Antibody Fv mutants against a ThiS family protein

The target is a ThiS family protein from Eubacteriales: MSKIFYYGALREITGRKEEVFDIHDVKGCLASIRVKYGRLAYKEARRSLITLNGISIVSLDNYRTKVKPEDEVRFLTVCGGG

Starting Fv, numbered sequentially along each chain: VH: QVQLQQSGAELVRPGTSVKMSCKAAGYTDIGYPIGWIKQRPGHGLEWIGDIIPKSGISNYNEKFKVKATLTADTSSVTAYMQLSSLTSEDSAIYYCTRYTENGQEYWGQGTLVTVSA VL: DIVMTQSPSSLAMSVGQKVTLSCKSSQSLYDPILGEEFLAWYQQKPGQSPKMLVYFANKRASGVPDRFIGSGSGTDFTLTISSVQAEDLADYFCQQDLTASPTFGAGTKLELK

Co-folded model of the target and the binder:
Amino acid sequence: MSKIFYYGALREITGRKEEVFDIHDVKGCLASIRVKYGRLAYKEARRSLITLNGISIVSLDNYRTKVKPEDEVRFLTVCGGG
Amino acid sequence: QVQLQQSGAELVRPGTSVKMSCKAAGYTDIGYPIGWIKQRPGHGLEWIGDIIPKSGISNYNEKFKVKATLTADTSSVTAYMQLSSLTSEDSAIYYCTRYTENGQEYWGQGTLVTVSA
Amino acid sequence: DIVMTQSPSSLAMSVGQKVTLSCKSSQSLYDPILGEEFLAWYQQKPGQSPKMLVYFANKRASGVPDRFIGSGSGTDFTLTISSVQAEDLADYFCQQDLTASPTFGAGTKLELK
């Protein structure tokens, strides 16, 4: 199980600071958020700066970035927007 | 087992409001959204909105944004919908729904609202 | 809003026949981030609540018989009932869940001869 951390608006929408999902990549994380929290949460998560263990997924394999059980995925607020 | 129990039928007058409930019974994660669907005879299905019970955050179909107000009580795992300024066009069956992982989706039995002068 | 167009509006079939129901969307339902088509199929028997049969265009919901087969992509989707049974008498609705406002088709009424 991998840890997911919510910041800013996504923390408000989910009502959680963190939770765990059984996921294998970042898009699997987004899929789980979509199923659990609906369209608004998915839209906000998709707009977030997403990091894997502190590294932006843009510098990795973006949404295809693999996630291992000990990894930490963070959904960070984009400054000034949201 | 998750079951959605909706409040009973309402016979109400035009211009009034009605509030109906949708209670999740059994084991549930309160993070899952509760959706609301309107069905008039012969008119198909219309999505009204949804609410995330834990946070209270709701999302509305623009068509229903003034008509409907969604709330939730996390302690009782109950979602509510209030319809205001009722007209005959609000006479319908109203369903609540809850989607879960692995392709399971639960629907309440529906609440019939009849708006009669 | 994404318009969902279903055809035919009604259909009469004999038990054991293959049924194909059509659903077309005014916009693509493909989400490139998740790689899924955001199209669902619902069955509503007389006097009952709708029941999900298919999600993500081709995945059967829990407990749904193998004879219900969802397919399609982009804007064109089908629900196939490989061998219609008497209990399949119902209205069938498609639904897009891609946008912030999900929308439903007008439905197809399946009747038995």
């Amino acid at each position: 199980m991998s840890k997911i951390f919510y910041y800013g608006a996504l923390r408000e929408i989910t009502g959680r600071k963190e939770e765990v999902f059984d996921i294998h990549d970042v898009k699997g994380c987004l899929a789980s958020i979509r199923v659990k929290y609906g369209r608004l949460a998915y839209k906000e998560a998709r707009r977030s700066l997403i990091t894997l263990n502190g590294i932006s997924i843009v510098s990795l394999d973006n949404y295809r970035t693999k996630v291992k059980p000990e990894d930490e995925v963070r959904f960070l607020t984009v400054c000034g927007g949201g | 087992q998750v079951q959605l129990q909706q409040s009973g039928a309402e016979l109400v007058r035009p211009g009034t409001s009605v509030k109906m409930s949708c209670k999740a019974a059994g084991y549930t994660d309160i993070g899952y959204p509760i959706g609301w669907i309107k069905q008039r005879p012969g008119h198909g299905l219309e999505w009204i909105g949804d609410i995330i019970p834990k946070s209270g955050i709701s999302n509305y179909n623009e068509k229903f944004k003034v008509k409907a107000t969604l709330t939730a009580d996390t302690s009782s795992v109950t979602a509510y919908m209030q319809l205001s300024s009722l007209t005959s066009e609000d006479s319908a069956i109203y369903y609540c729904t809850r989607y879960t992982e692995n392709g399971q989706e639960y629907w309440g039995q529906g609440t019939l609202v009849t708006v009669s002068a | 809003d994404i318009v969902m167009t279903q055809s035919p509006s009604s259909l009469a079939m004999s038990v054991g026949q293959k049924v194909t129901l059509s659903c077309k969307s005014s916009q693509s339902l493909y989400d490139p981030i998740l790689g899924e088509e955001f199209l669902a199929w619902y069955q509503q028997k007389p006097g009952q609540s709708p029941k999900m049969l298919v999600y993500f265009a081709n995945k059967r919901a829990s407990g749904v018989p193998d004879r219900f087969i969802g397919s399609g992509s982009g804007t064109d989707f089908t629900l196939t009932i490989s061998s219609v049974q008497a209990e399949d008498l119902a209205d069938y609705f498609c639904q897009q869940d891609l946008t912030a406002s999900p929308t439903f088709g007008a439905g197809t009424k399946l009747e038995l001869k």

All structures and changes in binding here are computed, with none measured.

The first mutant is VL p.Ile33Trp, in CDR-L1, where isoleucine rests against target Arg46 and Tyr63. Its predicted classification is affinity-enhancing, and it becomes the parent. Tryptophan keeps both contacts and reaches target Leu30, while VL Asp31 gains a salt bridge to target Arg46. Either change may contribute.

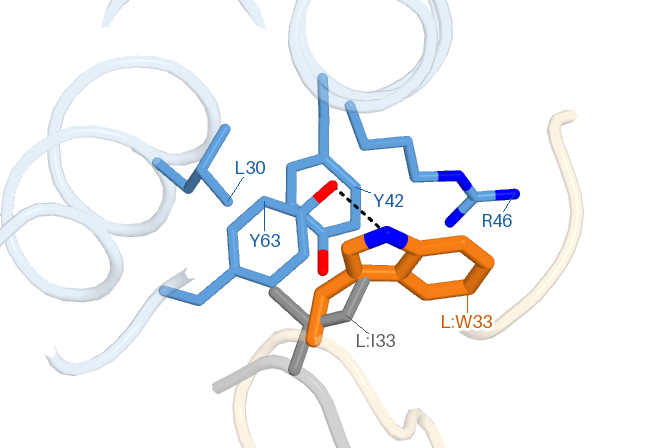
VL p.Ile33Trp beside target Leu30, Arg46 and Tyr63, with the old side chain gray, the new one orange and target residues blue. Only one of the repeated predictions is pictured each time, with dashes for its possible hydrogen bonds; the text counts only contacts that most of the models share.

VL p.Phe38Tyr adds a hydroxyl to a CDR-L1 ring lying against target Arg34 and Tyr42. Per the prediction, it severely compromises binding. No reliable pose emerges, so contacts cannot explain the loss.

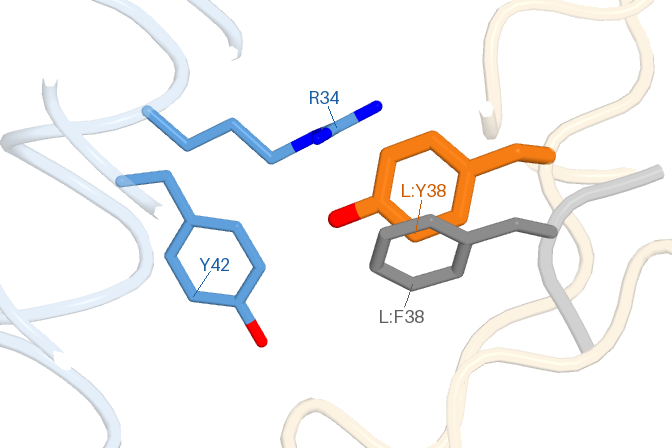
VL p.Phe38Tyr with target Arg34 and Tyr42.

VH p.Tyr32Trp and p.Ile52Thr come together. The CDR-H1 tyrosine touches target Val35 and Lys36, and the CDR-H2 isoleucine meets target Ile13 and Tyr37. For predicted binding, the pair is very harmful. The complex cannot be modelled with confidence, and either the bulkier ring or the more polar threonine could be responsible.

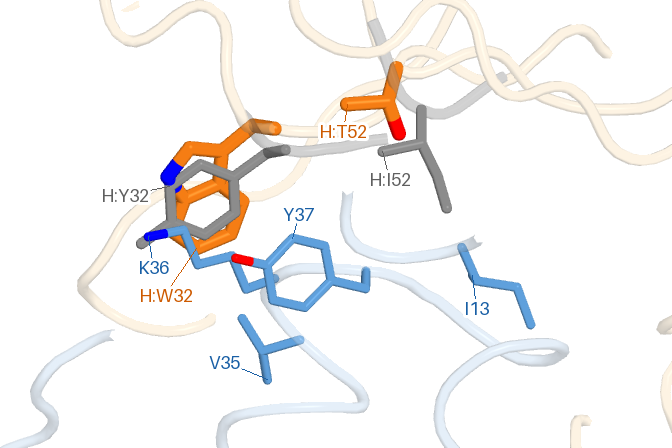
VH p.Tyr32Trp and p.Ile52Thr laid onto the parent's pose, with target Ile13, Val35, Lys36 and Tyr37.

Another mutant combines VL p.Trp33Asp, p.Leu34Phe and p.Ala100Asp. The tryptophan covers target Leu30, Arg46 and Tyr63, the leucine meets Lys27, Leu30, Ala31 and Tyr42, and the CDR-L3 alanine grazes Arg39. The set appears strongly detrimental to modelled binding. The pose moves: VL Asp33 retains only target Tyr63, VL Phe34 keeps the leucine's partners, and VL Asp100 pairs with target Lys43. Placing a charge on a partly hydrophobic patch may cost more than that bridge returns.

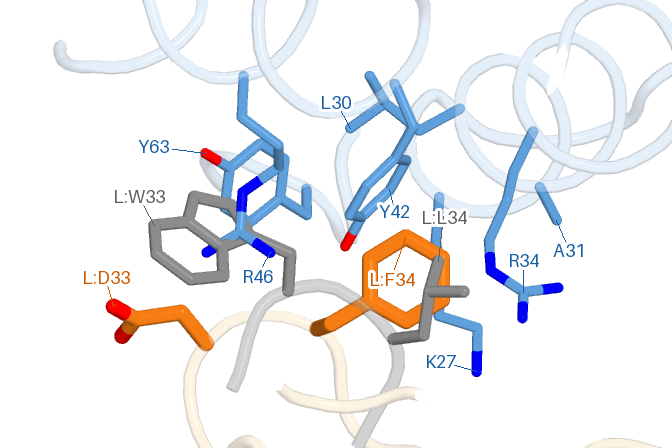
VL p.Leu34Phe and p.Trp33Asp near target Leu30, Tyr42, Arg46 and Tyr63.

VH p.Gly31Asp replaces a CDR-H1 glycine that only brushes target Lys36. Predicted binding is up against the parent, and the mutation is carried forward. Aspartate forms salt bridges with target Arg16 and Lys36 and touches Tyr37, while VH Tyr32 gains a backbone hydrogen bond to target Lys36. An acid between two basic side chains probably accounts for the gain.

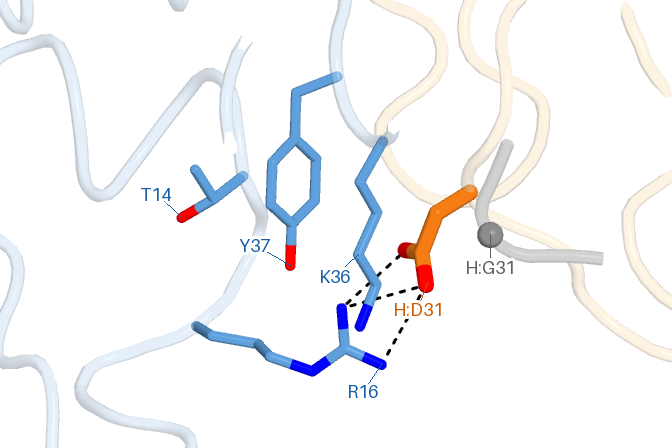
VH p.Gly31Asp with target Arg16, Lys36 and Tyr37.

VL p.Asp97Ala removes a CDR-L3 carboxylate that bridges target Arg34 and Arg39. The computed classification is affinity-reducing. Alanine manages only a backbone hydrogen bond to target Arg34, so the likely cost is the lost charge pairing with both arginines.

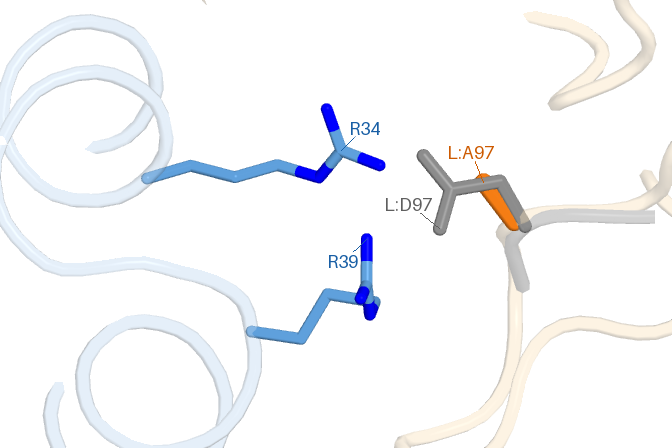
VL p.Asp97Ala with target Arg34 and Arg39.

VL p.Pro102Gly changes a CDR-L3 proline that sits against target Arg39. According to the model, it badly compromises binding. There is no dependable pose to inspect, but glycine removes both the ring's surface and its backbone restraint, which may loosen the loop.

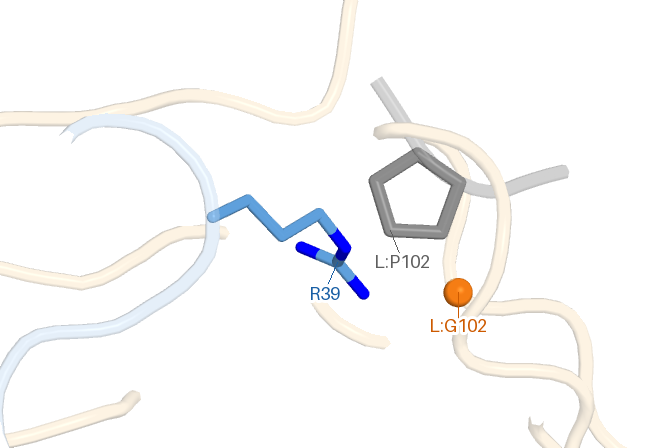
VL p.Pro102Gly with target Arg39.

VH p.Lys54Ala shortens a CDR-H2 lysine that touches target Gly15 and Arg16, close to the arginine's like charge. For predicted binding, this is inconsequential, and the parent stays. Alanine just skims target Thr14. Lost packing and relieved repulsion may cancel.

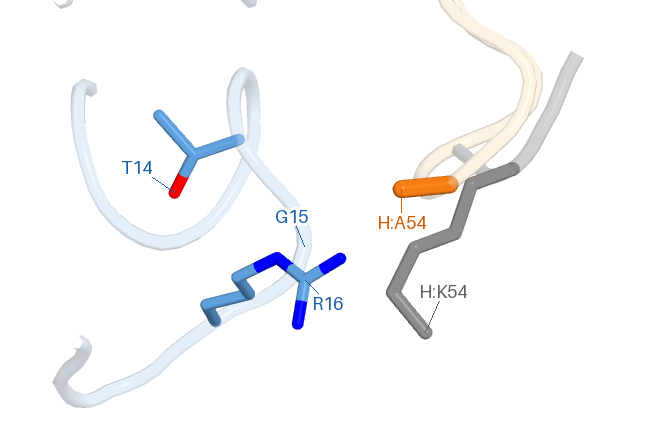
VH p.Lys54Ala with target Thr14, Gly15 and Arg16.

VH p.Ile52Val is paired with VL p.Ala100Leu. In this parent the isoleucine contacts target Tyr37, and the alanine hardly reaches target Arg39. The pair appears beneficial to computed binding, and both are kept. Valine holds the same contact, while leucine spreads across target Arg39, Leu40 and Lys43. Hydrophobic packing on Leu40 and the two aliphatic stems is a plausible reason, though neither mutation is tested alone.

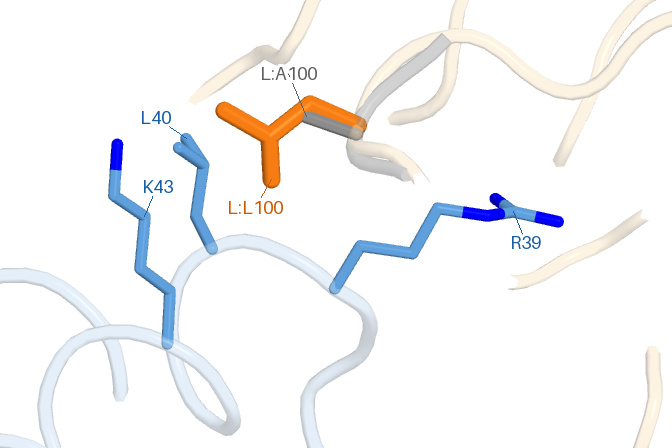
VL p.Ala100Leu with target Arg39, Leu40 and Lys43.

VL p.Phe38Tyr returns on the updated parent, where the phenylalanine still lies against target Arg34 and Tyr42. Predicted binding is flat, and the mutation is not adopted. Tyrosine keeps only the Arg34 contact. Its earlier penalty seems to depend on the surrounding sequence, for reasons the contacts do not reveal.

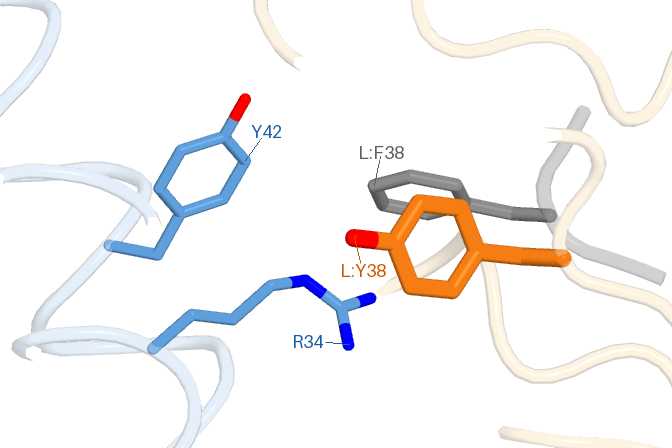
VL p.Phe38Tyr with target Arg34 and Tyr42.

VH p.Lys54Arg joins VL p.Asp31Thr and p.Leu34Ile. The lysine borders target Gly15 and Arg16, the aspartate hydrogen-bonds to Tyr42, and the leucine fits against Leu30, Ala31 and Tyr42. The mutant is predicted to be strongly affinity-reducing. Arginine retains the charge conflict, isoleucine keeps the leucine's partners, and threonine loses the hydrogen bond. That bond or a poorer fit of the branched isoleucine could matter, but the effects are not separated.

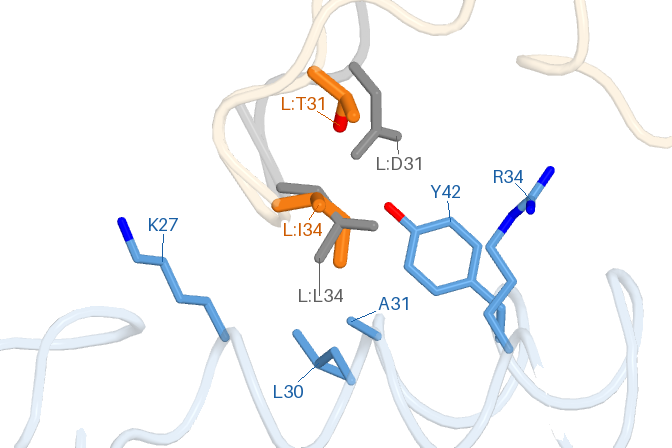
VL p.Leu34Ile and p.Asp31Thr with target Leu30, Ala31 and Tyr42.

VH p.Thr100Asn accompanies VL p.Trp33Val. The CDR-H3 threonine grazes target Val35, and the tryptophan spans target Leu30, Arg46 and Tyr63. Per the calculation, the pair appears neutral and leaves the parent in place. Asparagine stays just as peripheral, and valine gives up Leu30 but holds the other two, which may be enough.

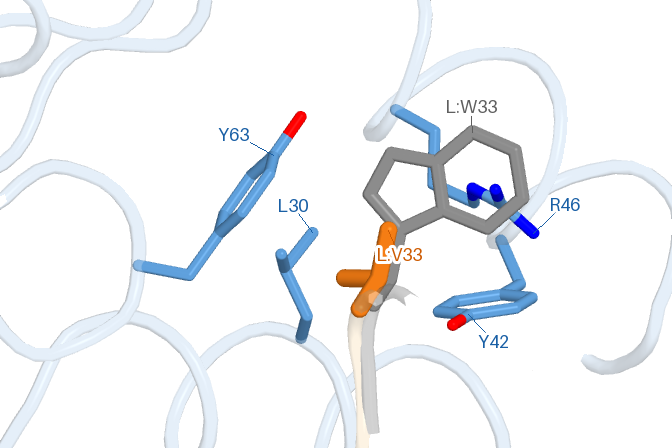
VL p.Trp33Val with target Leu30, Arg46 and Tyr63.

VL p.Trp33Val then replaces that same ring on its own. For modelled binding, it makes little difference and is set aside. Valine again touches target Arg46 and Tyr63. Despite tryptophan's earlier advantage over isoleucine, a small hydrophobic group seems sufficient in this parent.

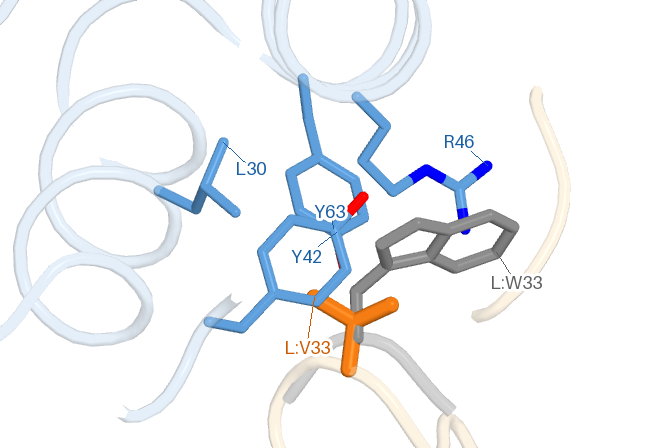
VL p.Trp33Val with target Leu30, Tyr42, Arg46 and Tyr63.

Combining VH p.Lys54Ala with VL p.Trp33Val trims the lysine beside target Gly15 and Arg16 and the ring over Leu30, Arg46 and Tyr63. This appears inconsequential for predicted binding, so the parent is unchanged. Alanine brushes target Thr14 and valine keeps Arg46 and Tyr63, suggesting that neither long side chain is essential.

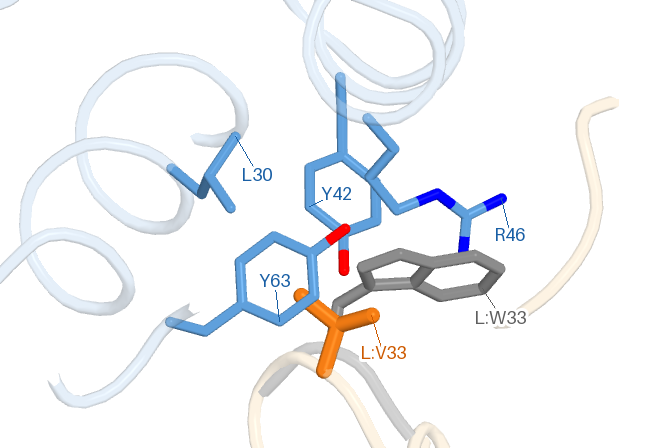
VL p.Trp33Val near target Leu30, Arg46 and Tyr63.

VH p.Tyr99Trp comes with VL p.Leu34Phe and p.Leu100Ser. The CDR-H3 tyrosine touches target Val35, VL Leu34 meets target Leu30, Ala31 and Tyr42, and VL Leu100 covers target Arg39, Leu40 and Lys43. Computed binding is far down against the parent. Tryptophan contacts Arg39 instead, phenylalanine trades Leu30 for Lys27, and serine scarcely reaches Arg39. Lost hydrophobic packing is a likely cause, though no single mutation can be blamed.

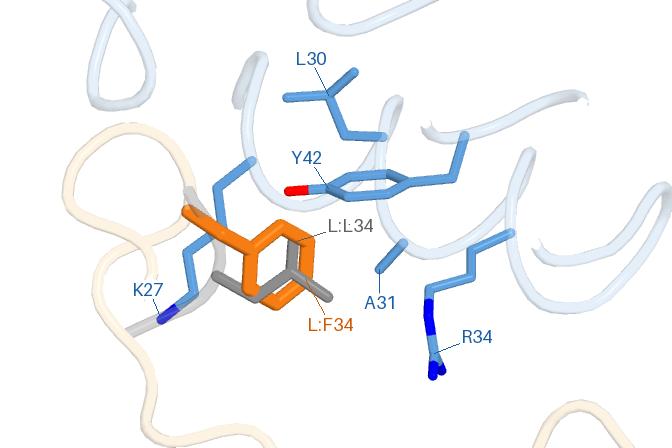
VL p.Leu34Phe with target Lys27, Leu30, Ala31 and Tyr42.

VL p.Trp33Val, p.Gly35Glu and p.Phe38Tyr all fall in CDR-L1. The tryptophan lies on target Leu30, Arg46 and Tyr63, the glycine has no stable partner, and the phenylalanine meets Arg34 and Tyr42. The predicted classification is affinity-enhancing, and all three are kept. Valine retains Arg46 and Tyr63, tyrosine retains Arg34, and glutamate forms salt bridges with target Lys27 and Arg64. Since the other two mutations are each neutral alone on this parent, the new charge pairing probably drives the gain.

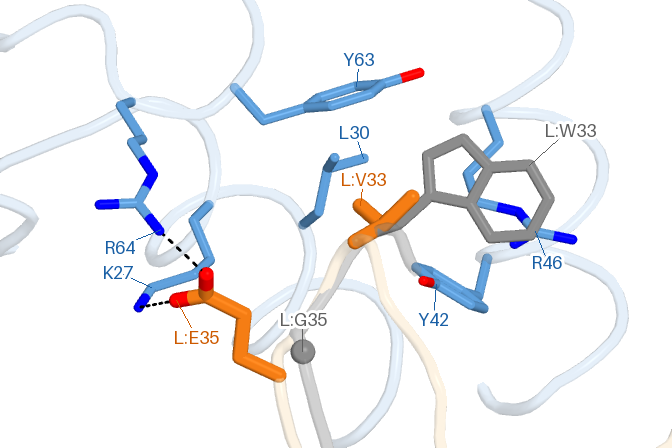
VL p.Trp33Val and p.Gly35Glu with target Lys27, Arg46, Tyr63 and Arg64.

This mutant is the best overall, with a confidently modelled interface and far better predicted binding than the start. It carries VH p.Gly31Asp and p.Ile52Val, and VL p.Ile33Val, p.Gly35Glu, p.Phe38Tyr and p.Ala100Leu.

Final Fv: VH: QVQLQQSGAELVRPGTSVKMSCKAAGYTDIDYPIGWIKQRPGHGLEWIGDIVPKSGISNYNEKFKVKATLTADTSSVTAYMQLSSLTSEDSAIYYCTRYTENGQEYWGQGTLVTVSA VL: DIVMTQSPSSLAMSVGQKVTLSCKSSQSLYDPVLEEEYLAWYQQKPGQSPKMLVYFANKRASGVPDRFIGSGSGTDFTLTISSVQAEDLADYFCQQDLTLSPTFGAGTKLELK

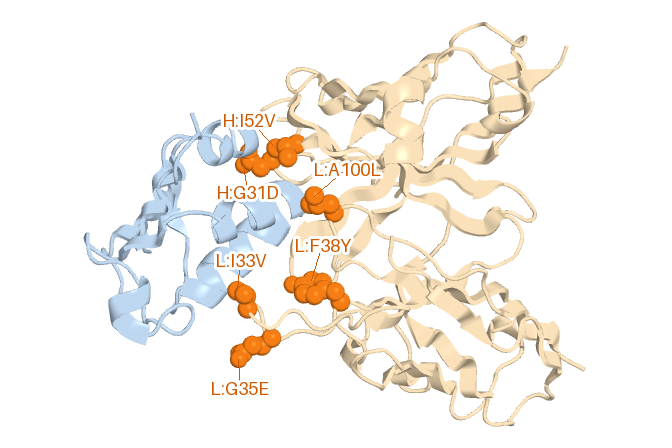
The final complex, with the target pale blue, the Fv pale orange and side chains that differ from the start as orange spheres.

The predictions favor acids placed where each can reach two of the target's basic residues: VH Asp31 at Arg16 and Lys36, VL Asp97 at Arg34 and Arg39, and VL Glu35 at Lys27 and Arg64. Around them, they favor hydrophobic packing, with leucine at VL 34 against target Leu30, Ala31 and Tyr42, leucine at VL 100 against target Leu40, and proline at VL 102 against target Arg39. VL Asp31 supplies a hydrogen bond to target Tyr42. VL 33 accepts tryptophan or valine, and VH 54 tolerates alanine, while tyrosine at VL 38 depends on context.

The predictions argue against removing VL Asp97 or Pro102. With less certainty, because these are seen only in combinations, they also disfavor larger rings at VH 32, VH 99 and VL 34, threonine at VL 31, and polar or charged replacements at VH 52, VL 33 and VL 100.